# Minibinder design review: a tail assembly chaperone

The target was a tail assembly chaperone from unclassified Caudoviricetes, possibly a single domain of it.

Target sequence: MAKTFATFELADGTVHTDVRITLQDKLQHERTARAKNWDIEKEAFRTTAFWAWHAGKREGLHDLTWEQFEETAVDAAVYSPEEDDEEPGSAEGLAQS

Starting binder sequence: SEEAELEFQKIQLATVLRIIARKLRRMRNSPEYEENLRDYRKLARVFRRHLRRFRRFLRRHFQ

Co-folded model of the target and the binder:
Amino acid sequence: MAKTFATFELADGTVHTDVRITLQDKLQHERTARAKNWDIEKEAFRTTAFWAWHAGKREGLHDLTWEQFEETAVDAAVYSPEEDDEEPGSAEGLAQS
Amino acid sequence: SEEAELEFQKIQLATVLRIIARKLRRMRNSPEYEENLRDYRKLARVFRRHLRRFRRFLRRHFQ
């Protein structure tokens, strides 16, 4: 089961990293997208931003509505480690060429 | 399309790194700086690995 984590920056410069995205966040996105008639297939950035927003709110990291987050957050992105991305012995830092 | 998915993943990872880099700049004198720098370096390694996979895909697609 792939783990997905959000990272986002709020308007005041606060940064939250490694916020776990759960099934609940994805299901709420689906419900909201249906209610608002969003085109999920064409709006991948909205999907990942919504997941980040909902997970952050669920964890108590902010009190913004989705509309406030969409309008004011500096940035948001998600990352899902793959099995090869979790290599145990390769801690060489930035210069791994 | 597979190209679009790989490009999106690249953009997402680059965005995460950019956010963390901004945080690091603001905390250069913080006691947590070294821990956060270590996390940044780890993720940068993942990004470079993803970028190599993306380039390999483009070569195969374009021959």

All structures and binding effects described here were computed, and none was measured.

## 1. E5A+L13M+V16A

All three swaps lay in the binder's first helix. Glu5 had no lasting contact with the target, Leu13 rested against target Tyr79, and Val16 against target Thr7 and Ala77. With the swaps applied, binding was predicted to go up, and this variant became the running best.

The binder repositioned: Ala16 met Tyr79, Met13 only grazed it, and Ala5 stayed clear. Binder Val46 traded target Asp85 for Pro81. A smaller residue at 16 may have let the helix settle against the target's strands, but no swap could be credited alone.

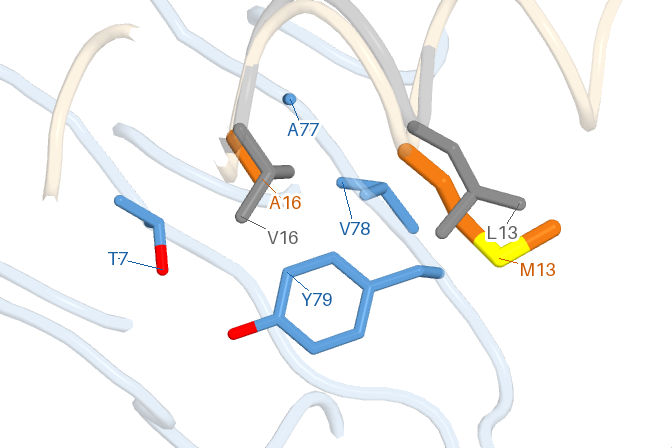
V16A and L13M near target Thr7, Ala77, Val78 and Tyr79, with old side chains gray, new ones orange and target residues blue. The close-ups each come from a single predicted structure, whose polar contacts are dashed; a bond that most other predictions lack is treated as absent in the text.

## 2. F8W

Binder Phe8, in the first helix, lay against the target's helical residues Ala44, Phe45 and Thr48. The swap would probably have left binding about untouched, by prediction, and the running best stood.

Trp8 kept Ala44 and Phe45 but not Thr48. Binder Gln9 gained a hydrogen bond to the target's Ser80 backbone and Gln12 reached Val78, while binder Thr15 and Arg53 lost target Asp75 and Asp84, respectively. The patch apparently accepted a larger aromatic ring without rewarding it.

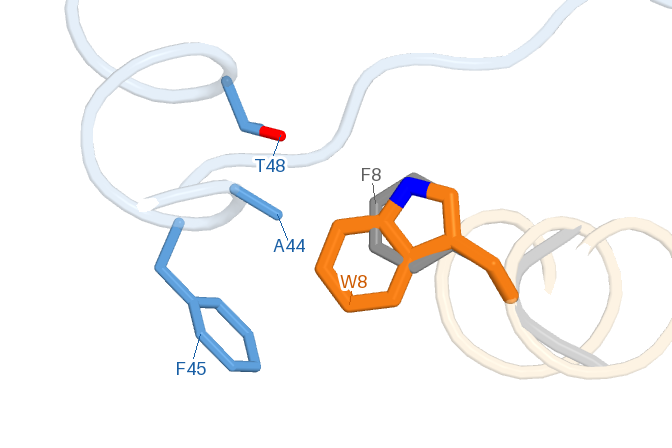
F8W beside target Ala44, Phe45 and Thr48.

## 3. R49H

Arg49, in the binder's second helix, formed a salt bridge with Asp85 in an acidic loop of the target. R49H weakened predicted affinity and was dropped.

His49 still touched Asp85, but without the bridge. Histidine is shorter and mostly uncharged at neutral pH, which likely made it a poorer partner for this loop.

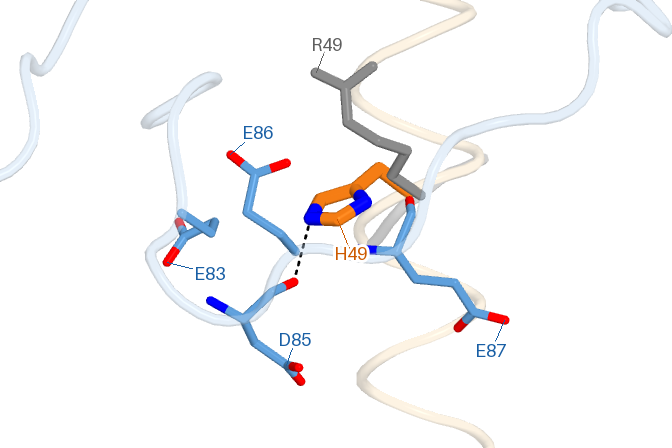
R49H near target Glu83, Asp85, Glu86 and Glu87.

## 4. F8E+Q9E+R53Y

Binder Phe8 covered the target's Ala44, Phe45 and Thr48, Gln9 brushed target Glu83, and Arg53 in the second helix bridged to target Asp84. With these swaps, predicted binding fell far below the running best.

No reliable bound arrangement emerged. Charge on a largely nonpolar patch, an acid beside Glu83 and the removal of a salt bridge were all plausible causes, and they could not be separated.

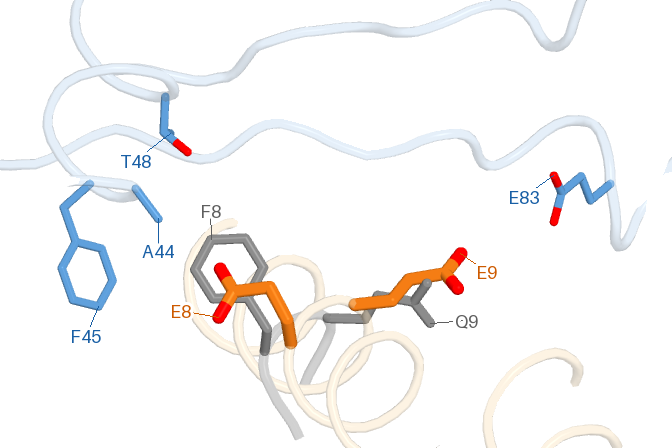
F8E and Q9E with target Ala44, Phe45, Thr48 and Glu83.

## 5. A16D

Binder Ala16 sat against Tyr79 on a target strand. The prediction was that A16D would severely compromise binding, so alanine stayed.

The variant could not be placed on the target with confidence. Both valine and alanine had fitted here, suggesting that the trouble was a carboxylate in a close nonpolar contact, where it would lose water without gaining a positive partner.

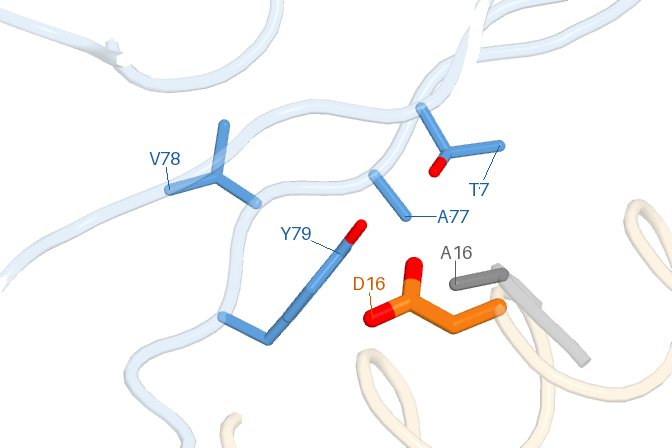
A16D among target Thr7, Ala77, Val78 and Tyr79.

## 6. Q12N+A16V+V46A

Binder Gln12 touched target Thr48 and Ala77 and hydrogen-bonded to the Val78 backbone. Ala16 met target Tyr79, and Val46 in the second helix met Pro81. Together the swaps greatly weakened modelled affinity and were not kept.

The binder moved. Asn12 retained Ala77 and the hydrogen bond but lost Thr48, Val16 touched Thr7, Ala77 and Tyr79, and Ala46 lost contact. Binder Phe8 also left Thr48 and Arg53 left Asp84, although binder Arg18 gained Asp75 and Phe47 gained Tyr79. Shortening two contact residues while enlarging another may have spoiled the fit.

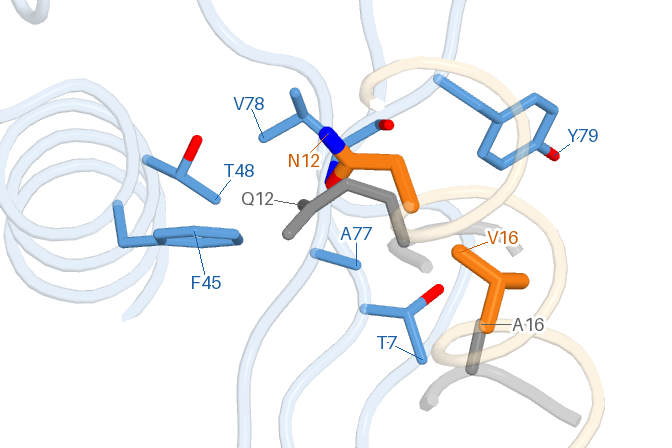
Q12N and A16V with target Thr7, Phe45, Thr48, Ala77, Val78 and Tyr79.

## 7. V46I

Binder Val46 leaned on Pro81 in the target's loop. With isoleucine there, binding was expected to go down, and the running best kept valine.

Ile46 still met Pro81, and binder Arg18 gained a salt bridge to target Asp75. These contacts did not explain the decline.

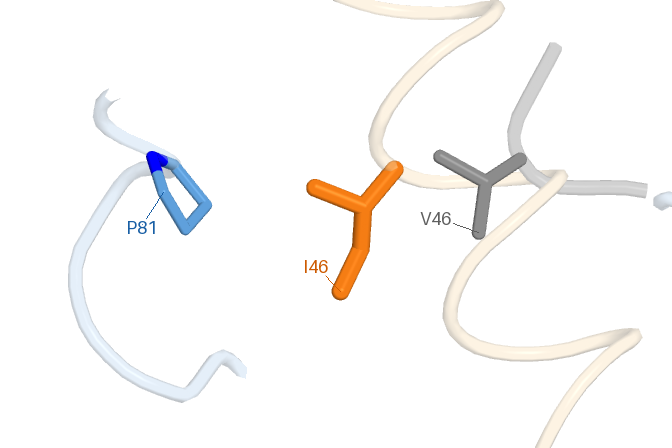
V46I beside target Pro81.

## 8. H50F

His50, in the binder's second helix, only skimmed target Asp84. H50F would probably leave binding much the same, according to the prediction, so the running best was unchanged.

Phe50 found no regular partner, and binder Arg53 lost its bridge to Asp84. Neither that particular bridge nor the histidine's light contact seemed essential in this arrangement.

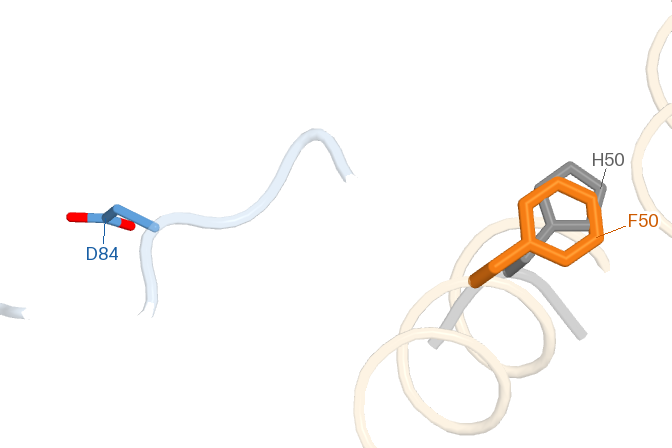
H50F near target Asp84.

## 9. R49Y

This swap replaced binder Arg49, the salt-bridge partner of target Asp85, with tyrosine. It weakened predicted affinity and was set aside.

Tyr49 merely grazed target Glu87 and Ser90. Binder Met13 gained firmer contact with Tyr79, but Arg53 lost Asp84. As with histidine, a ring seemed unable to replace a long, positive side chain facing the acidic loop.

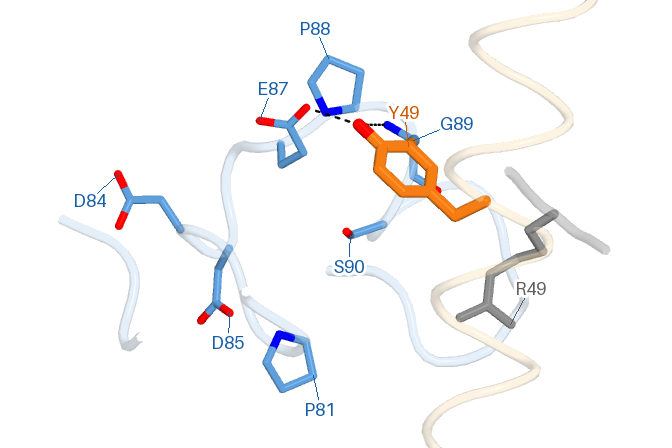
R49Y along the target loop, including Asp84, Asp85, Glu87 and Ser90.

## 10. R53E

Binder Arg53, a helical turn beyond Arg49, paired with target Asp84. With its charge reversed, binding was predicted to drop below the running best.

Glu53 held no lasting contact. Other variants had lost the Asp84 bridge without a predicted cost, so the likelier problem was exchanging attraction for repulsion near the whole run of target acids.

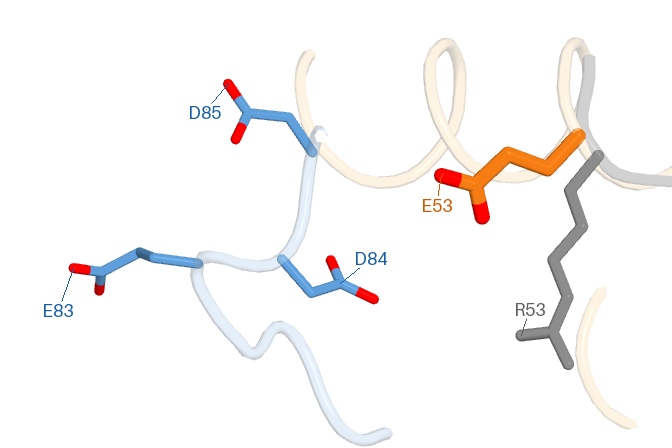
R53E near target Glu83, Asp84 and Asp85.

## 11. F8V

The ring of binder Phe8 spanned target Ala44, Phe45 and Thr48. In the prediction, F8V would badly compromise binding, and phenylalanine was retained.

Val8 no longer engaged the patch, and binder Gln12 lost target Ala77. Since tryptophan had been tolerated, this position appeared to need the reach and broad face of an aromatic ring, beyond simply being nonpolar.

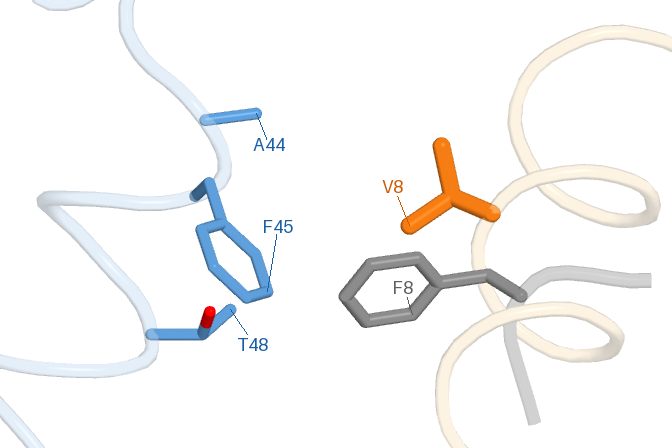
F8V facing target Ala44, Phe45 and Thr48.

## 12. M13I+I19W+R22K

In the binder's first helix, Met13 lightly touched target Tyr79, Ile19 nestled among target Thr7, Phe8, Val15, Asp75 and Ala76, and Arg22 bridged to target Glu9. The combination sharply weakened predicted affinity and went no further.

No trustworthy complex was obtained. Tryptophan may have been too bulky for the site around Ile19, though the other two swaps could also have contributed.

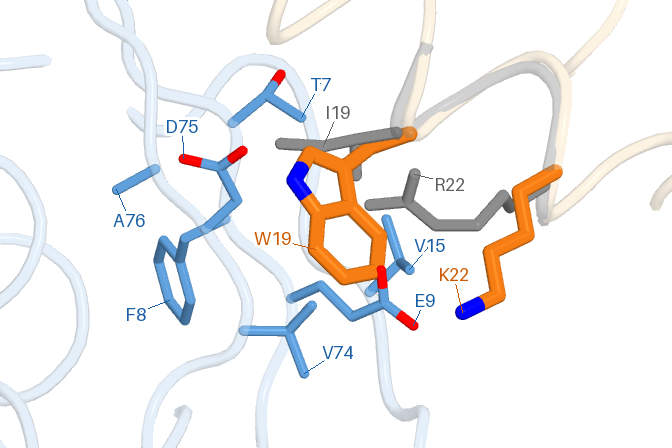
I19W and R22K with target Thr7, Phe8, Glu9, Val15, Asp75 and Ala76.

## 13. Q9S

Binder Gln9 made only a glancing contact with target Glu83. With serine in its place, computed binding went down, leaving the running best as it was.

Ser9 made no persistent contact. Glutamine's reach or its greater helix preference may have mattered, but so faint a contact explained little.

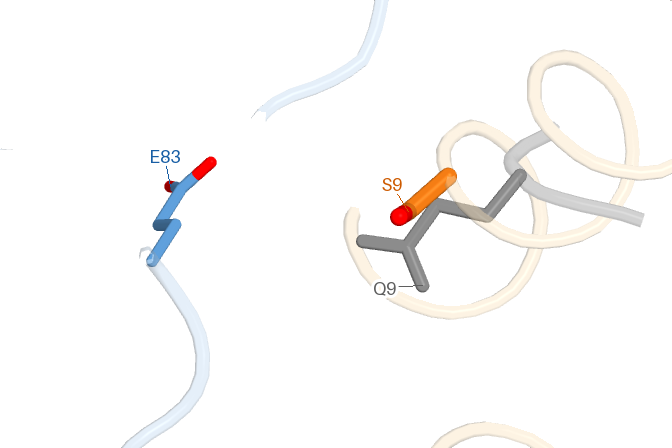
Q9S near target Glu83.

## 14. E2L

Glu2, at the start of the binder's first helix, did not engage the target. E2L was predicted to improve binding, and this variant became the running best.

Leu2 did not engage it either. In the second helix, binder Phe47 replaced Leu43 against target Tyr79. Any benefit was presumably indirect, and the contacts did not reveal its cause.

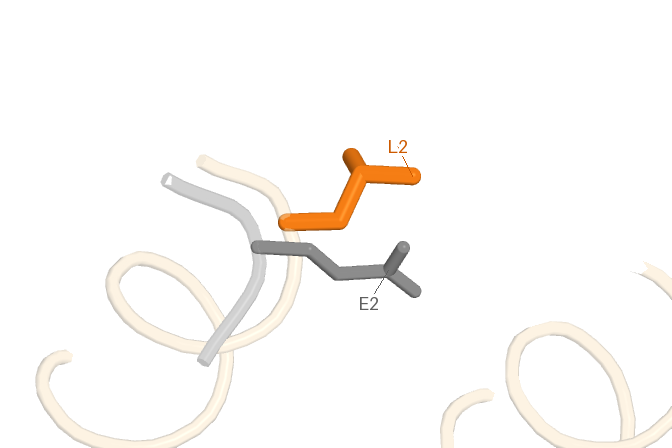
E2L, with no target residue close enough to be drawn.

## 15. F8E+T15R+L17A

Binder Phe8 lay on the target's Ala44, Phe45 and Thr48, Thr15 touched target Asp75 and Ala77, and Leu17 had no regular target partner. These first-helix swaps greatly weakened expected affinity and were discarded.

The binder's placement became unreliable. Losing the ring at 8 was a likely contributor, given F8V, but crowding by Arg15 or a fold loosened by Ala17 could not be excluded.

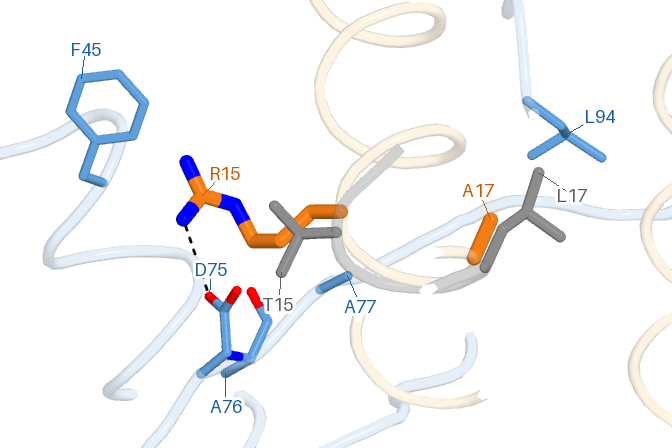
T15R and L17A with target Phe45, Asp75, Ala76, Ala77 and Leu94.

## 16. I19K

Binder Ile19 filled the site formed by target Thr7, Phe8, Val15, Asp75 and Ala76. With lysine there, binding was predicted to fall steeply, so isoleucine remained.

The variant yielded no dependable bound structure. Despite the nearby Asp75, the site seemed to need a compact nonpolar side chain, consistent with the earlier variant carrying Trp19.

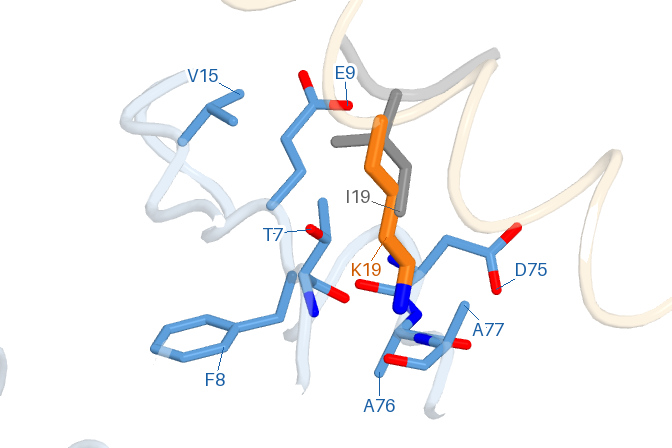
I19K among target Thr7, Phe8, Val15, Asp75 and Ala76.

## 17. R53I

In the current running best, binder Arg53 lay against target Glu82 and formed a salt bridge with it. By prediction, R53I would probably compromise binding, and it was not adopted.

Ile53 did not hold onto the target. Both a neutral and an acidic replacement had now fared worse, suggesting that positive charge was useful here even as its partner changed.

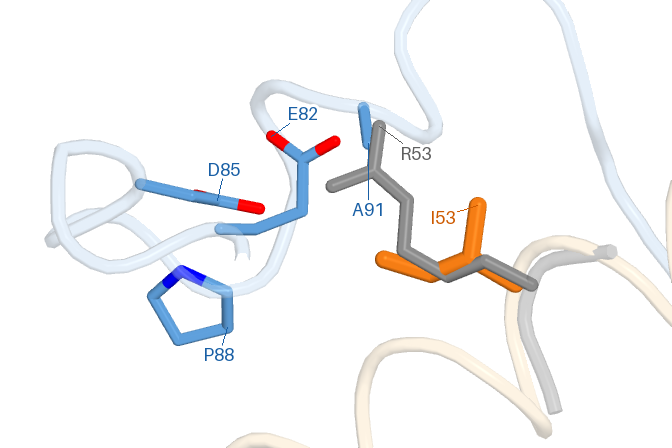
R53I near target Glu82, Asp85, Pro88 and Ala91.

## 18. R38E

Arg38, in the binder's second helix, had no sustained contact with the target. R38E greatly improved predicted affinity, making this variant the running best.

Glu38 also stayed off the target, but the binder repositioned. Its Gln9 gained a hydrogen bond to the target's Ser80 backbone, Gln12 settled against Val78, and Ala16 reached Thr7. Binder Thr15 lost Asp75, Val46 left Pro81, and Arg26 no longer pressed against Gly13. The swap may have eased repulsion within the arginine-rich binder, though the contacts did not establish this.

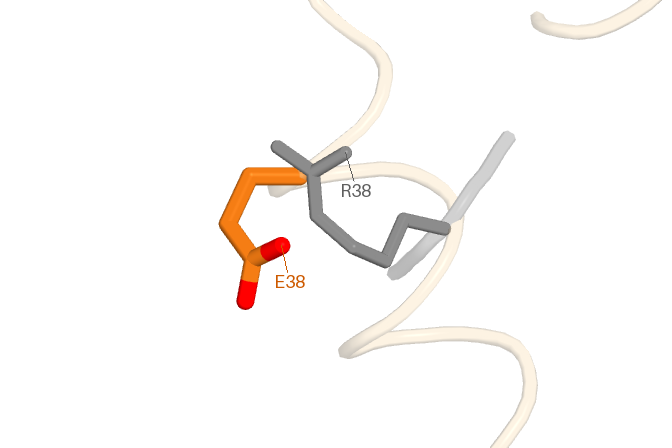
R38E, with no target residue near enough to be shown.

## The resulting design and what the predictions favored

The best design overall carried E2L+E5A+L13M+V16A+R38E. Its predicted binding was far better than the starting binder's, and its interface was modelled with confidence.

Final binder sequence: SLEAALEFQKIQMATALRIIARKLRRMRNSPEYEENLEDYRKLARVFRRHLRRFRRFLRRHFQ

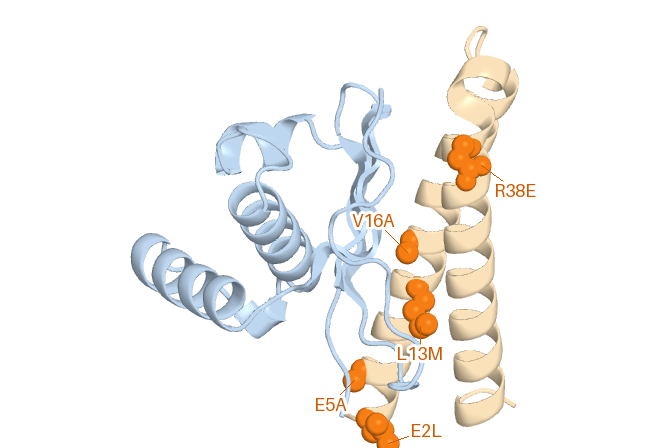
The whole final complex, with the target pale blue, the binder pale orange and side chains that differ from the start as orange spheres.

The predictions favored a closely fitted first helix. It needed an aromatic ring at binder position 8 over target Ala44, Phe45 and Thr48, a small nonpolar residue at 16 against Thr7 and Tyr79, and a compact hydrophobe such as isoleucine at 19. Binder Gln9 and Gln12 hydrogen-bonded to the target backbone at Ser80 and Val78, while Arg22 and Arg26 paired with target Glu9. Of those four, only Gln9 was tested alone.

On the second helix, the predictions favored valine over isoleucine at 46, and arginine at 49 and 53. In the final complex both arginines bridged to target Asp18, while binder Arg52 paired with Glu86 and His50 hydrogen-bonded to Asp18 and Tyr79. Because partners changed between designs, positive charge on this face looked more dependable than any particular pairing. Away from the interface, Leu2 and Glu38 were favored for reasons that remained uncertain.

The swaps to avoid, by these predictions, were those that shrank the side chain at 8, shortened Gln9, buried a charge at 16 or 19, or removed the positive charge at 49 or 53.